The target was a PPC domain-containing protein from Daucus carota subsp. sativus.

Target sequence: MNNSGISSKKGPSKPRGRPRGSKNRPKQEPKRENMAIKPVTLEVPVGVDIIDWVTNFAKSNQVCIAVTTGFGVVSRAVLTNVLSQAPHEEYKEYLAVNNFSGTYVFPPLAQATLSFFNAALSRVNGQLIGGAAFRMVTMGKVVLSAYVFRNPHVFTA

Starting minibinder: SKEEKKRKKEIRKLIKRAKRALKKAKNKDIKYALKAILFHLYFQLEQGDSNLSGYKYAIKKFAKQN

All structures were modelled, and every statement about binding is a prediction drawn from those models rather than a measurement.

The first variant combined F43H and Q65L, and its predicted affinity increased. In the binder's second helix, His43 rested against the target's Thr68 as phenylalanine had, while position 65, in the third helix, made no lasting contact before or after. Binder Ser53 lost its contact with target Val82 and its hydrogen bond to the Gly131 backbone. None of this explained the gain, but both replacements were carried forward in the new incumbent.

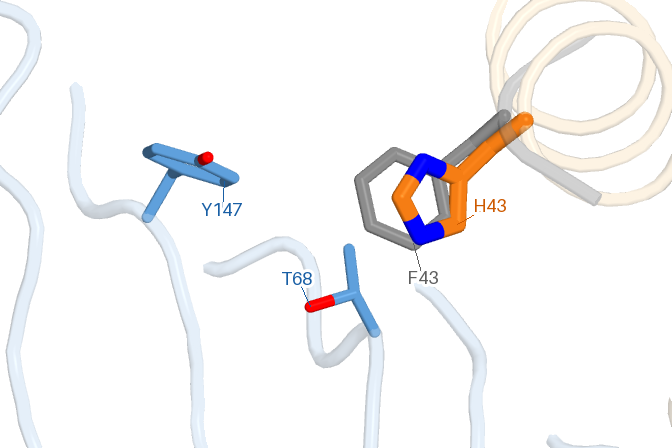
F43H beside target Thr68 and Tyr147, with the old side chain gray, the new one orange and target residues blue. These views use one predicted model apiece and draw its polar contacts as dashes; the discussion ignores those that don't recur across predictions.

H40I with D49F was expected to reduce affinity sharply. Binder His40, in the second helix, had hydrogen-bonded to target Thr103 and the Gly102 backbone while touching Phe116; isoleucine occupied the site but did none of these things. In the following loop, Phe49 stayed beside target Asn99 without the aspartate's hydrogen bond. Either loss of polar pairing could have been costly, and new contacts from binder Ile30 and Tyr32 did not compensate.

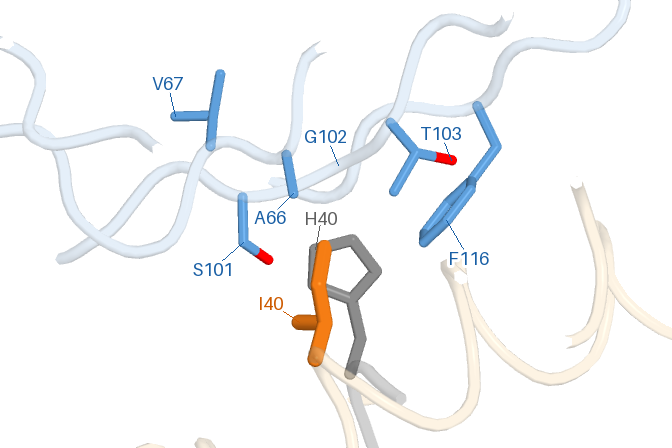
H40I among target Ala66, Gly102, Thr103 and Phe116.

G54N alone scored far below the incumbent and could not be docked with confidence. Binder Gly54, in the third helix, had hydrogen-bonded through its backbone to target Asn118. So close an approach probably left no room for a side chain.

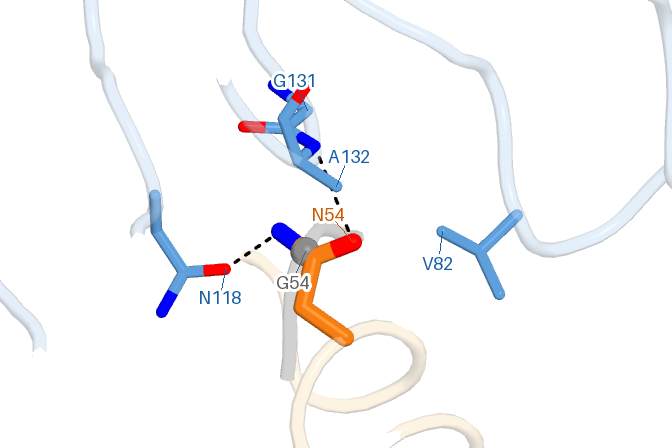
G54N near target Asn118, Gly131 and Ala132.

Predicted affinity fell steeply with A36V and I37N, both in the second helix. Val36 kept the alanine's contact with target Thr103 and traded Phe155 for Phe149. Asn37 remained against target Phe116, but offered the ring a polar amide in place of a hydrocarbon. That mismatch was a plausible cause, although the pair was not separated.

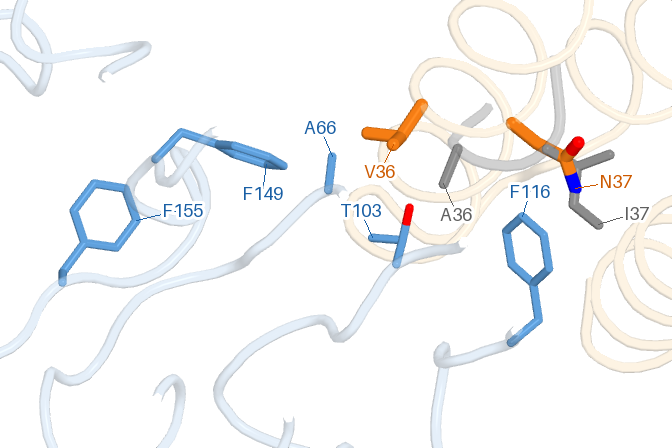
A36V and I37N with target Thr103, Phe116, Phe149 and Phe155.

The third-helix pair Y55K and F62Y underperformed badly in silico, leaving no reliable binding mode. Binder Tyr55 had lain against target Phe116 and Asn118 and hydrogen-bonded to Ser101, a combination that flexible, charged lysine would struggle to reproduce. Binder Phe62 had touched target Leu114 and Phe116, a greasy patch where an added hydroxyl might also have been unwelcome.

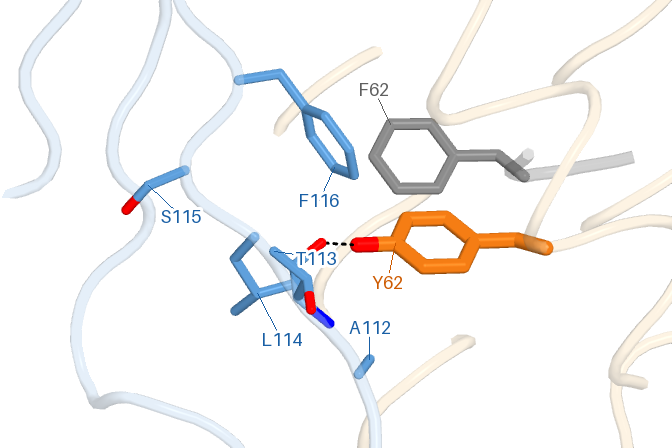
F62Y beside target Leu114, Ser115 and Phe116.

G54Y together with K60M was predicted to diminish binding greatly, and its placement on the target was uncertain. Binder Lys60 had only grazed target Val82, so suspicion fell on the tyrosine. Like asparagine before it, the ring probably obstructed the approach of the binder backbone to target Asn118.

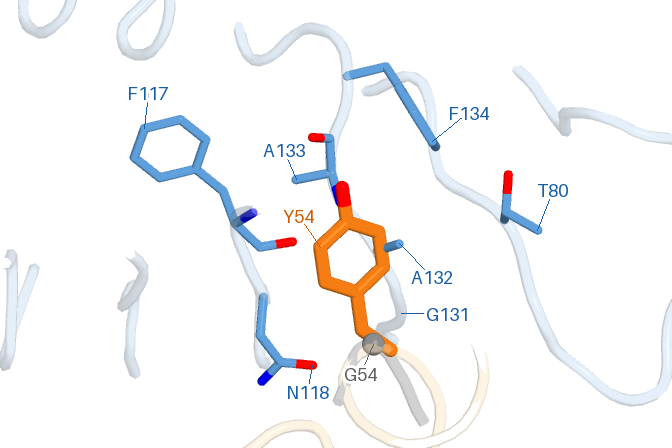
G54Y, laid onto the earlier design's pose, near target Asn118, Gly131 and Ala132.

With F39K, the variant scored far below the incumbent and yielded no trustworthy complex. Binder Phe39, in the second helix, had leaned on Phe155 near the target's C terminus. Lysine removed that aromatic pairing and added a charge to an already lysine-rich helix, either of which might have mattered.

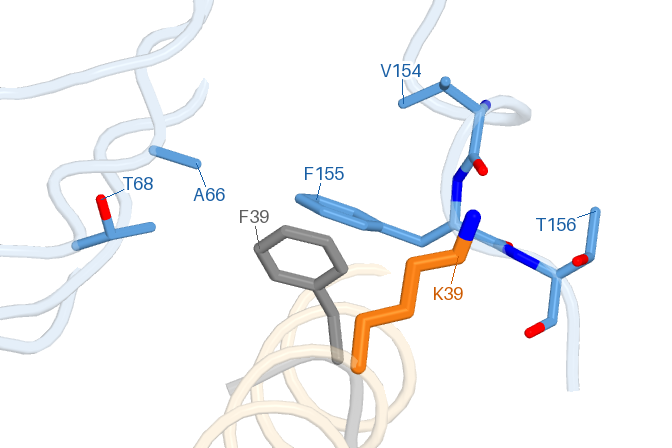
F39K, laid onto the earlier design's pose, near target Ala66, Thr68 and Phe155.

Combining I30V and H40Q brought a large decrease in predicted affinity. Binder residue 30, early in the second helix, merely brushed target Leu114 in either form. Gln40 preserved the hydrogen bonds to target Gly102 and Thr103 and added another to the Val67 backbone, but lost the histidine's packing against Ala66 and Phe116. If position 40 was responsible, hydrogen bonding was not enough and the flat ring mattered too.

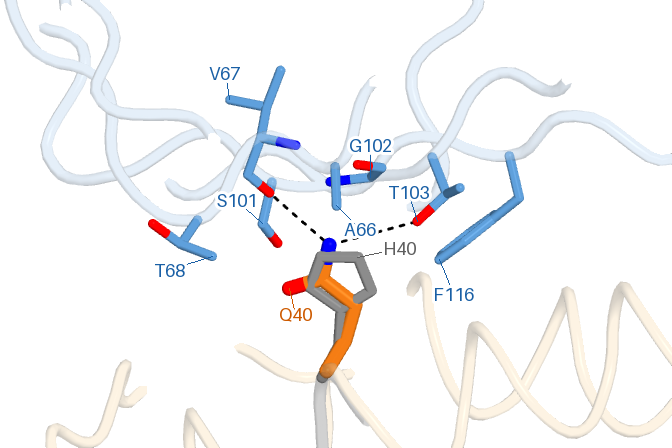
H40Q with target Val67, Gly102, Thr103 and Phe116.

I30P on its own was expected to reduce affinity. The binder's faint contact with target Leu114 disappeared, though that was little to lose. Proline lacks a backbone amide hydrogen and may also have disturbed this end of the helix.

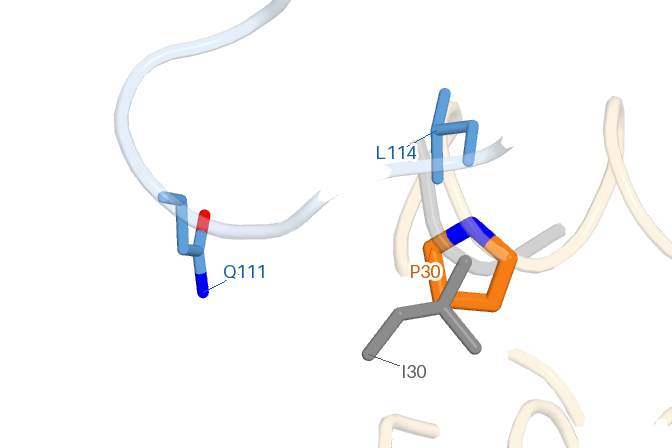
I30P near target Gln111 and Leu114.

Next door, D29Q was predicted to boost binding. Gln29 retained the aspartate's contacts with target Leu109 and Leu114 and reached the Pro107 backbone with a hydrogen bond. A longer, neutral amide probably suited this leucine-lined loop better than a carboxylate. Elsewhere, binder Ile30 met target Leu109, Lys61 hydrogen-bonded to the Ser115 backbone, and Phe62 settled against the same serine. This variant became the incumbent.

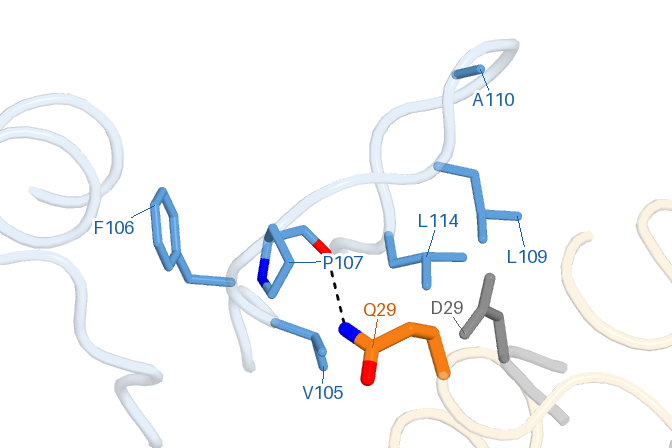
D29Q among target Pro107, Leu109 and Leu114.

The variant carrying I30W and K61N scored far below it, with no dependable docked arrangement. Binder Ile30 had been resting on target Leu109, where tryptophan may have been too bulky. From the third helix, Lys61 had hydrogen-bonded to the backbone of target Thr113 and Ser115, which the much shorter asparagine was unlikely to reach.

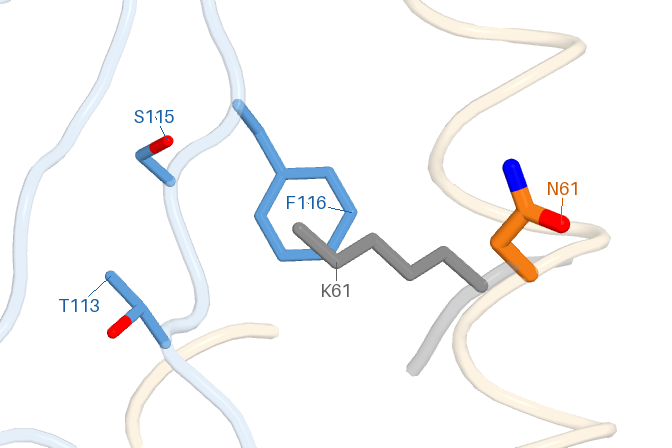
K61N with target Thr113, Ser115 and Phe116.

Predicted affinity dropped heavily with Q44H alone. Binder Gln44, in the second helix, had only skimmed target Ser101, and histidine came just as lightly against Ser101 and Asn99. These contacts did not account for so large an effect.

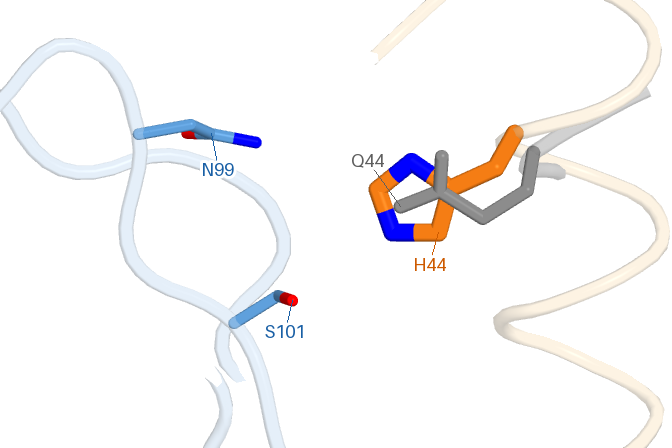
Q44H near target Asn99 and Ser101.

F39P with K61E was expected to reduce affinity severely, and the binder adopted a different pose. Position 39 left target Ala66 and Phe155 for Asn118, while Glu61 had no persistent partner. Proline in mid-helix probably distorted the scaffold, and glutamate could not donate hydrogen bonds to the backbone carbonyls of target Thr113 and Ser115 as lysine could.

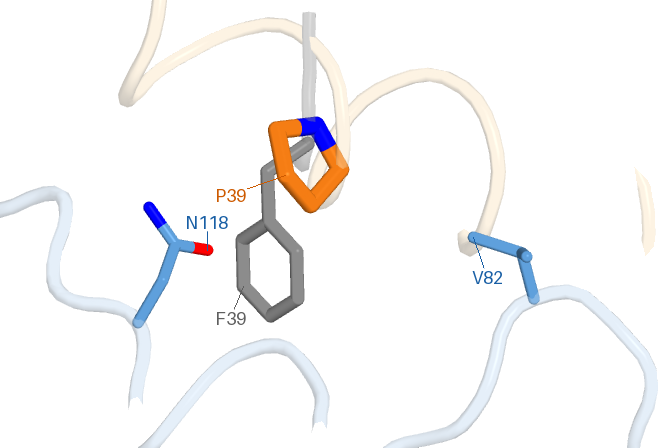
F39P, with the old binder laid onto the new pose, near target Val82 and Asn118.

The second-helix pair A33V and A36W outperformed the incumbent in silico. Where Ala33 had scarcely reached target Val105, valine nestled among Val105, Leu114 and Phe116. Trp36 kept the contact with target Thr103, gave up Phe155 and spread over Ala66 and Phe149. Binder Tyr32 also gained target Val105, Phe149 and His153, although Gln29 lost its hydrogen bond to Pro107 and Lys35 its contact with Phe155. The larger side chains seemed to fill hydrophobic space that the alanines had left open, and both were carried forward.

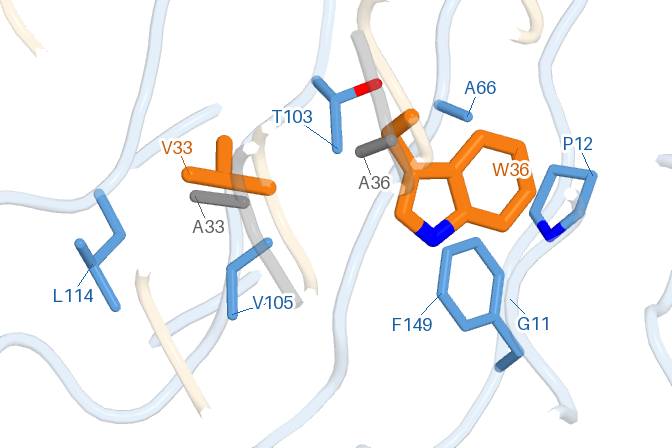
A36W and A33V among target Ala66, Thr103, Val105, Leu114 and Phe149.

F39N and Y55L together were predicted to diminish binding drastically, and no convincing complex emerged. By then binder Phe39 only brushed target Thr68 and Tyr147, so any cost there may have come through the binder's own fold, asparagine being a poor helix former. Leu55 could supply neither the tyrosine's hydrogen bond to target Ser101 nor its flat face against Phe116 and Asn118.

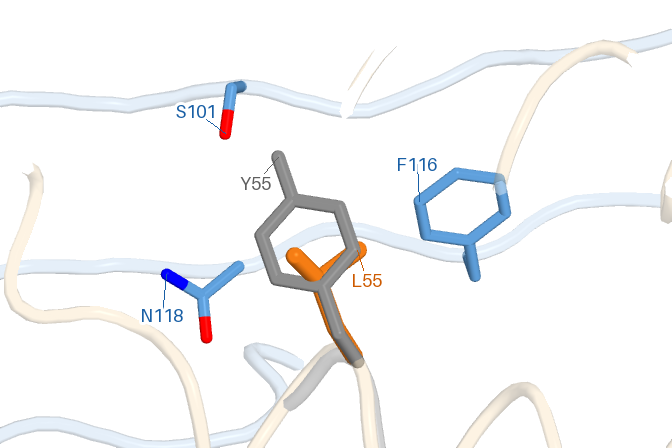
Y55L, laid onto the earlier design's pose, with target Ser101, Phe116 and Asn118.

The more conservative pair Y55F and F62I also scored far below the incumbent. Phe55 still lay against target Phe116 and Asn118, but the hydrogen bond to Ser101 went with the hydroxyl. Ile62 only just reached target Leu114, whereas phenylalanine had covered Leu114, Ser115 and Phe116. Either loss could have been decisive, and a new contact between binder Lys28 and target His153 did not offset them.

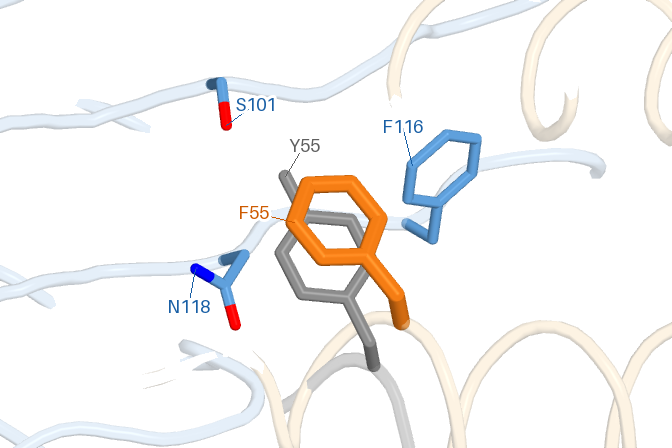
Y55F with target Ser101, Phe116 and Asn118.

Predicted affinity decreased with W36T. Threonine gained a hydrogen bond to target Thr103 but no longer reached Ala66 or Phe149. Binder Val33 also lost target Leu114, and Asn51 its hydrogen bond to the Gly130 backbone, while Lys28 picked up His153. As a lone replacement, this suggested that the indole's broad coverage was worth more than a local polar bond.

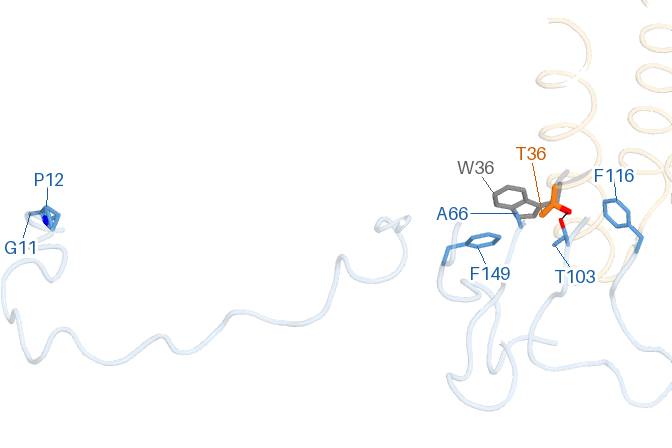
W36T with target Ala66, Thr103 and Phe149.

A58E paired with F62V underperformed by a wide margin in silico and had no well-defined position on the target. Binder Ala58, in the third helix, had sat directly against target Phe116, where glutamate would probably crowd the ring and bury a charge. Valine, smaller still than isoleucine, was unlikely to span target Leu114 to Phe116 as Phe62 had.

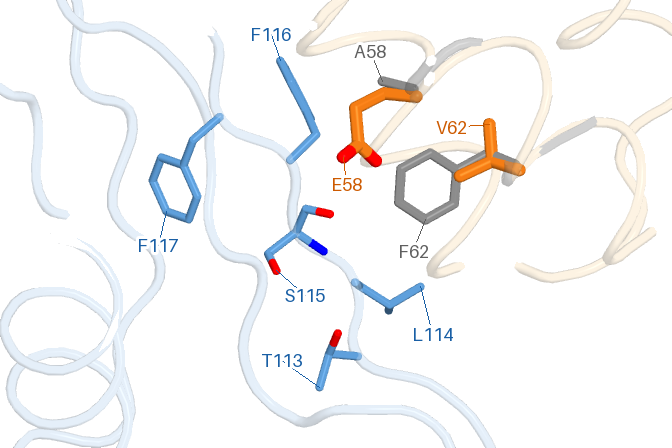
A58E and F62V, laid onto the earlier design's pose, beside target Leu114, Ser115 and Phe116.

Q29R with S50K was expected to reduce affinity substantially, and the modelled placement was again unreliable. In the incumbent, Gln29 lay against target Leu109 and Leu114 and hydrogen-bonded to Asn151, while Ser50, in the binder's loop, lightly touched Ala120 and Leu128. Each replacement put a long, positively charged side chain beside nonpolar residues, and either might have been the problem.

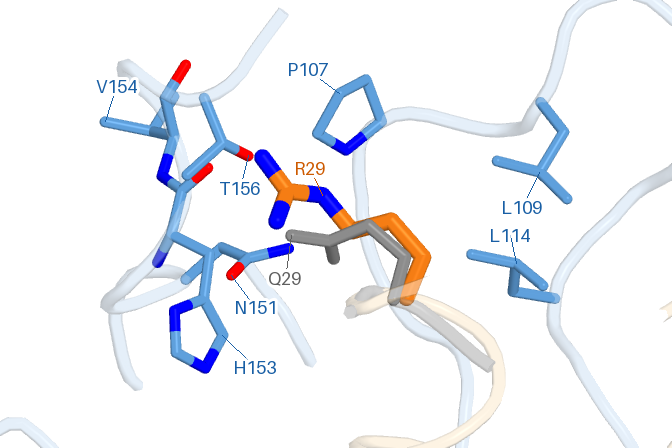
Q29R, laid onto the earlier design's pose, near target Leu109, Leu114 and Asn151.

The best design overall carried D29Q, A33V, A36W, F43H and Q65L. It scored far above the starting binder and had a confidently predicted interface, in which Leu65 now touched target Ala112.

Final sequence: SKEEKKRKKEIRKLIKRAKRALKKAKNKQIKYVLKWILFHLYHQLEQGDSNLSGYKYAIKKFAKLN

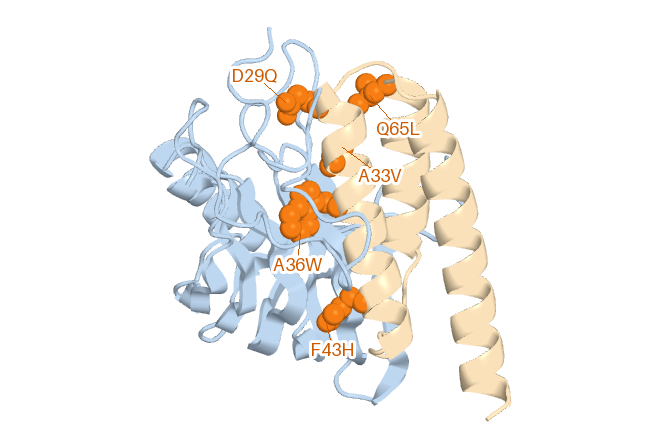
The whole final complex, with the target pale blue, the binder pale orange and side chains that differ from the start as orange spheres.

The predictions favored a binder that laid two helices across the target's strands and surrounded Phe116 with nonpolar surface from its own Val33, Ile37, Tyr55, Ala58 and Phe62. Alongside these, binder Trp36 covered target Ala66, Thr103 and Phe149, and did better than threonine. Binder Tyr32 lay against target Val105 and the stretch from Phe149 to His153, Tyr57 against Thr80, Ala132 and Phe134, and Ile30 against Leu109.

The preferred polar groups generally packed as well as hydrogen-bonded: binder His40 at target Gly102 and Thr103, Tyr55 at Ser101, Asp49 at Asn99, and a neutral Gln29 beside the loop leucines. Binder Lys61 supplied the reach to the backbone of target Thr113 and Ser115. Position 54 was best left as glycine, which, like binder Asn51, presented its backbone to target Asn118. The preferences at binder positions 37, 40, 49, 55, 58, 61 and 62 rested on paired replacements and were therefore less certain individually.

The models argued against side chains at binder position 54, prolines in the second helix, new charged or polar groups facing the target's nonpolar patches, and shrinking the aromatic residues. They also favored keeping binder Phe39 and Gln44, since even residues with little visible contact could be costly to replace.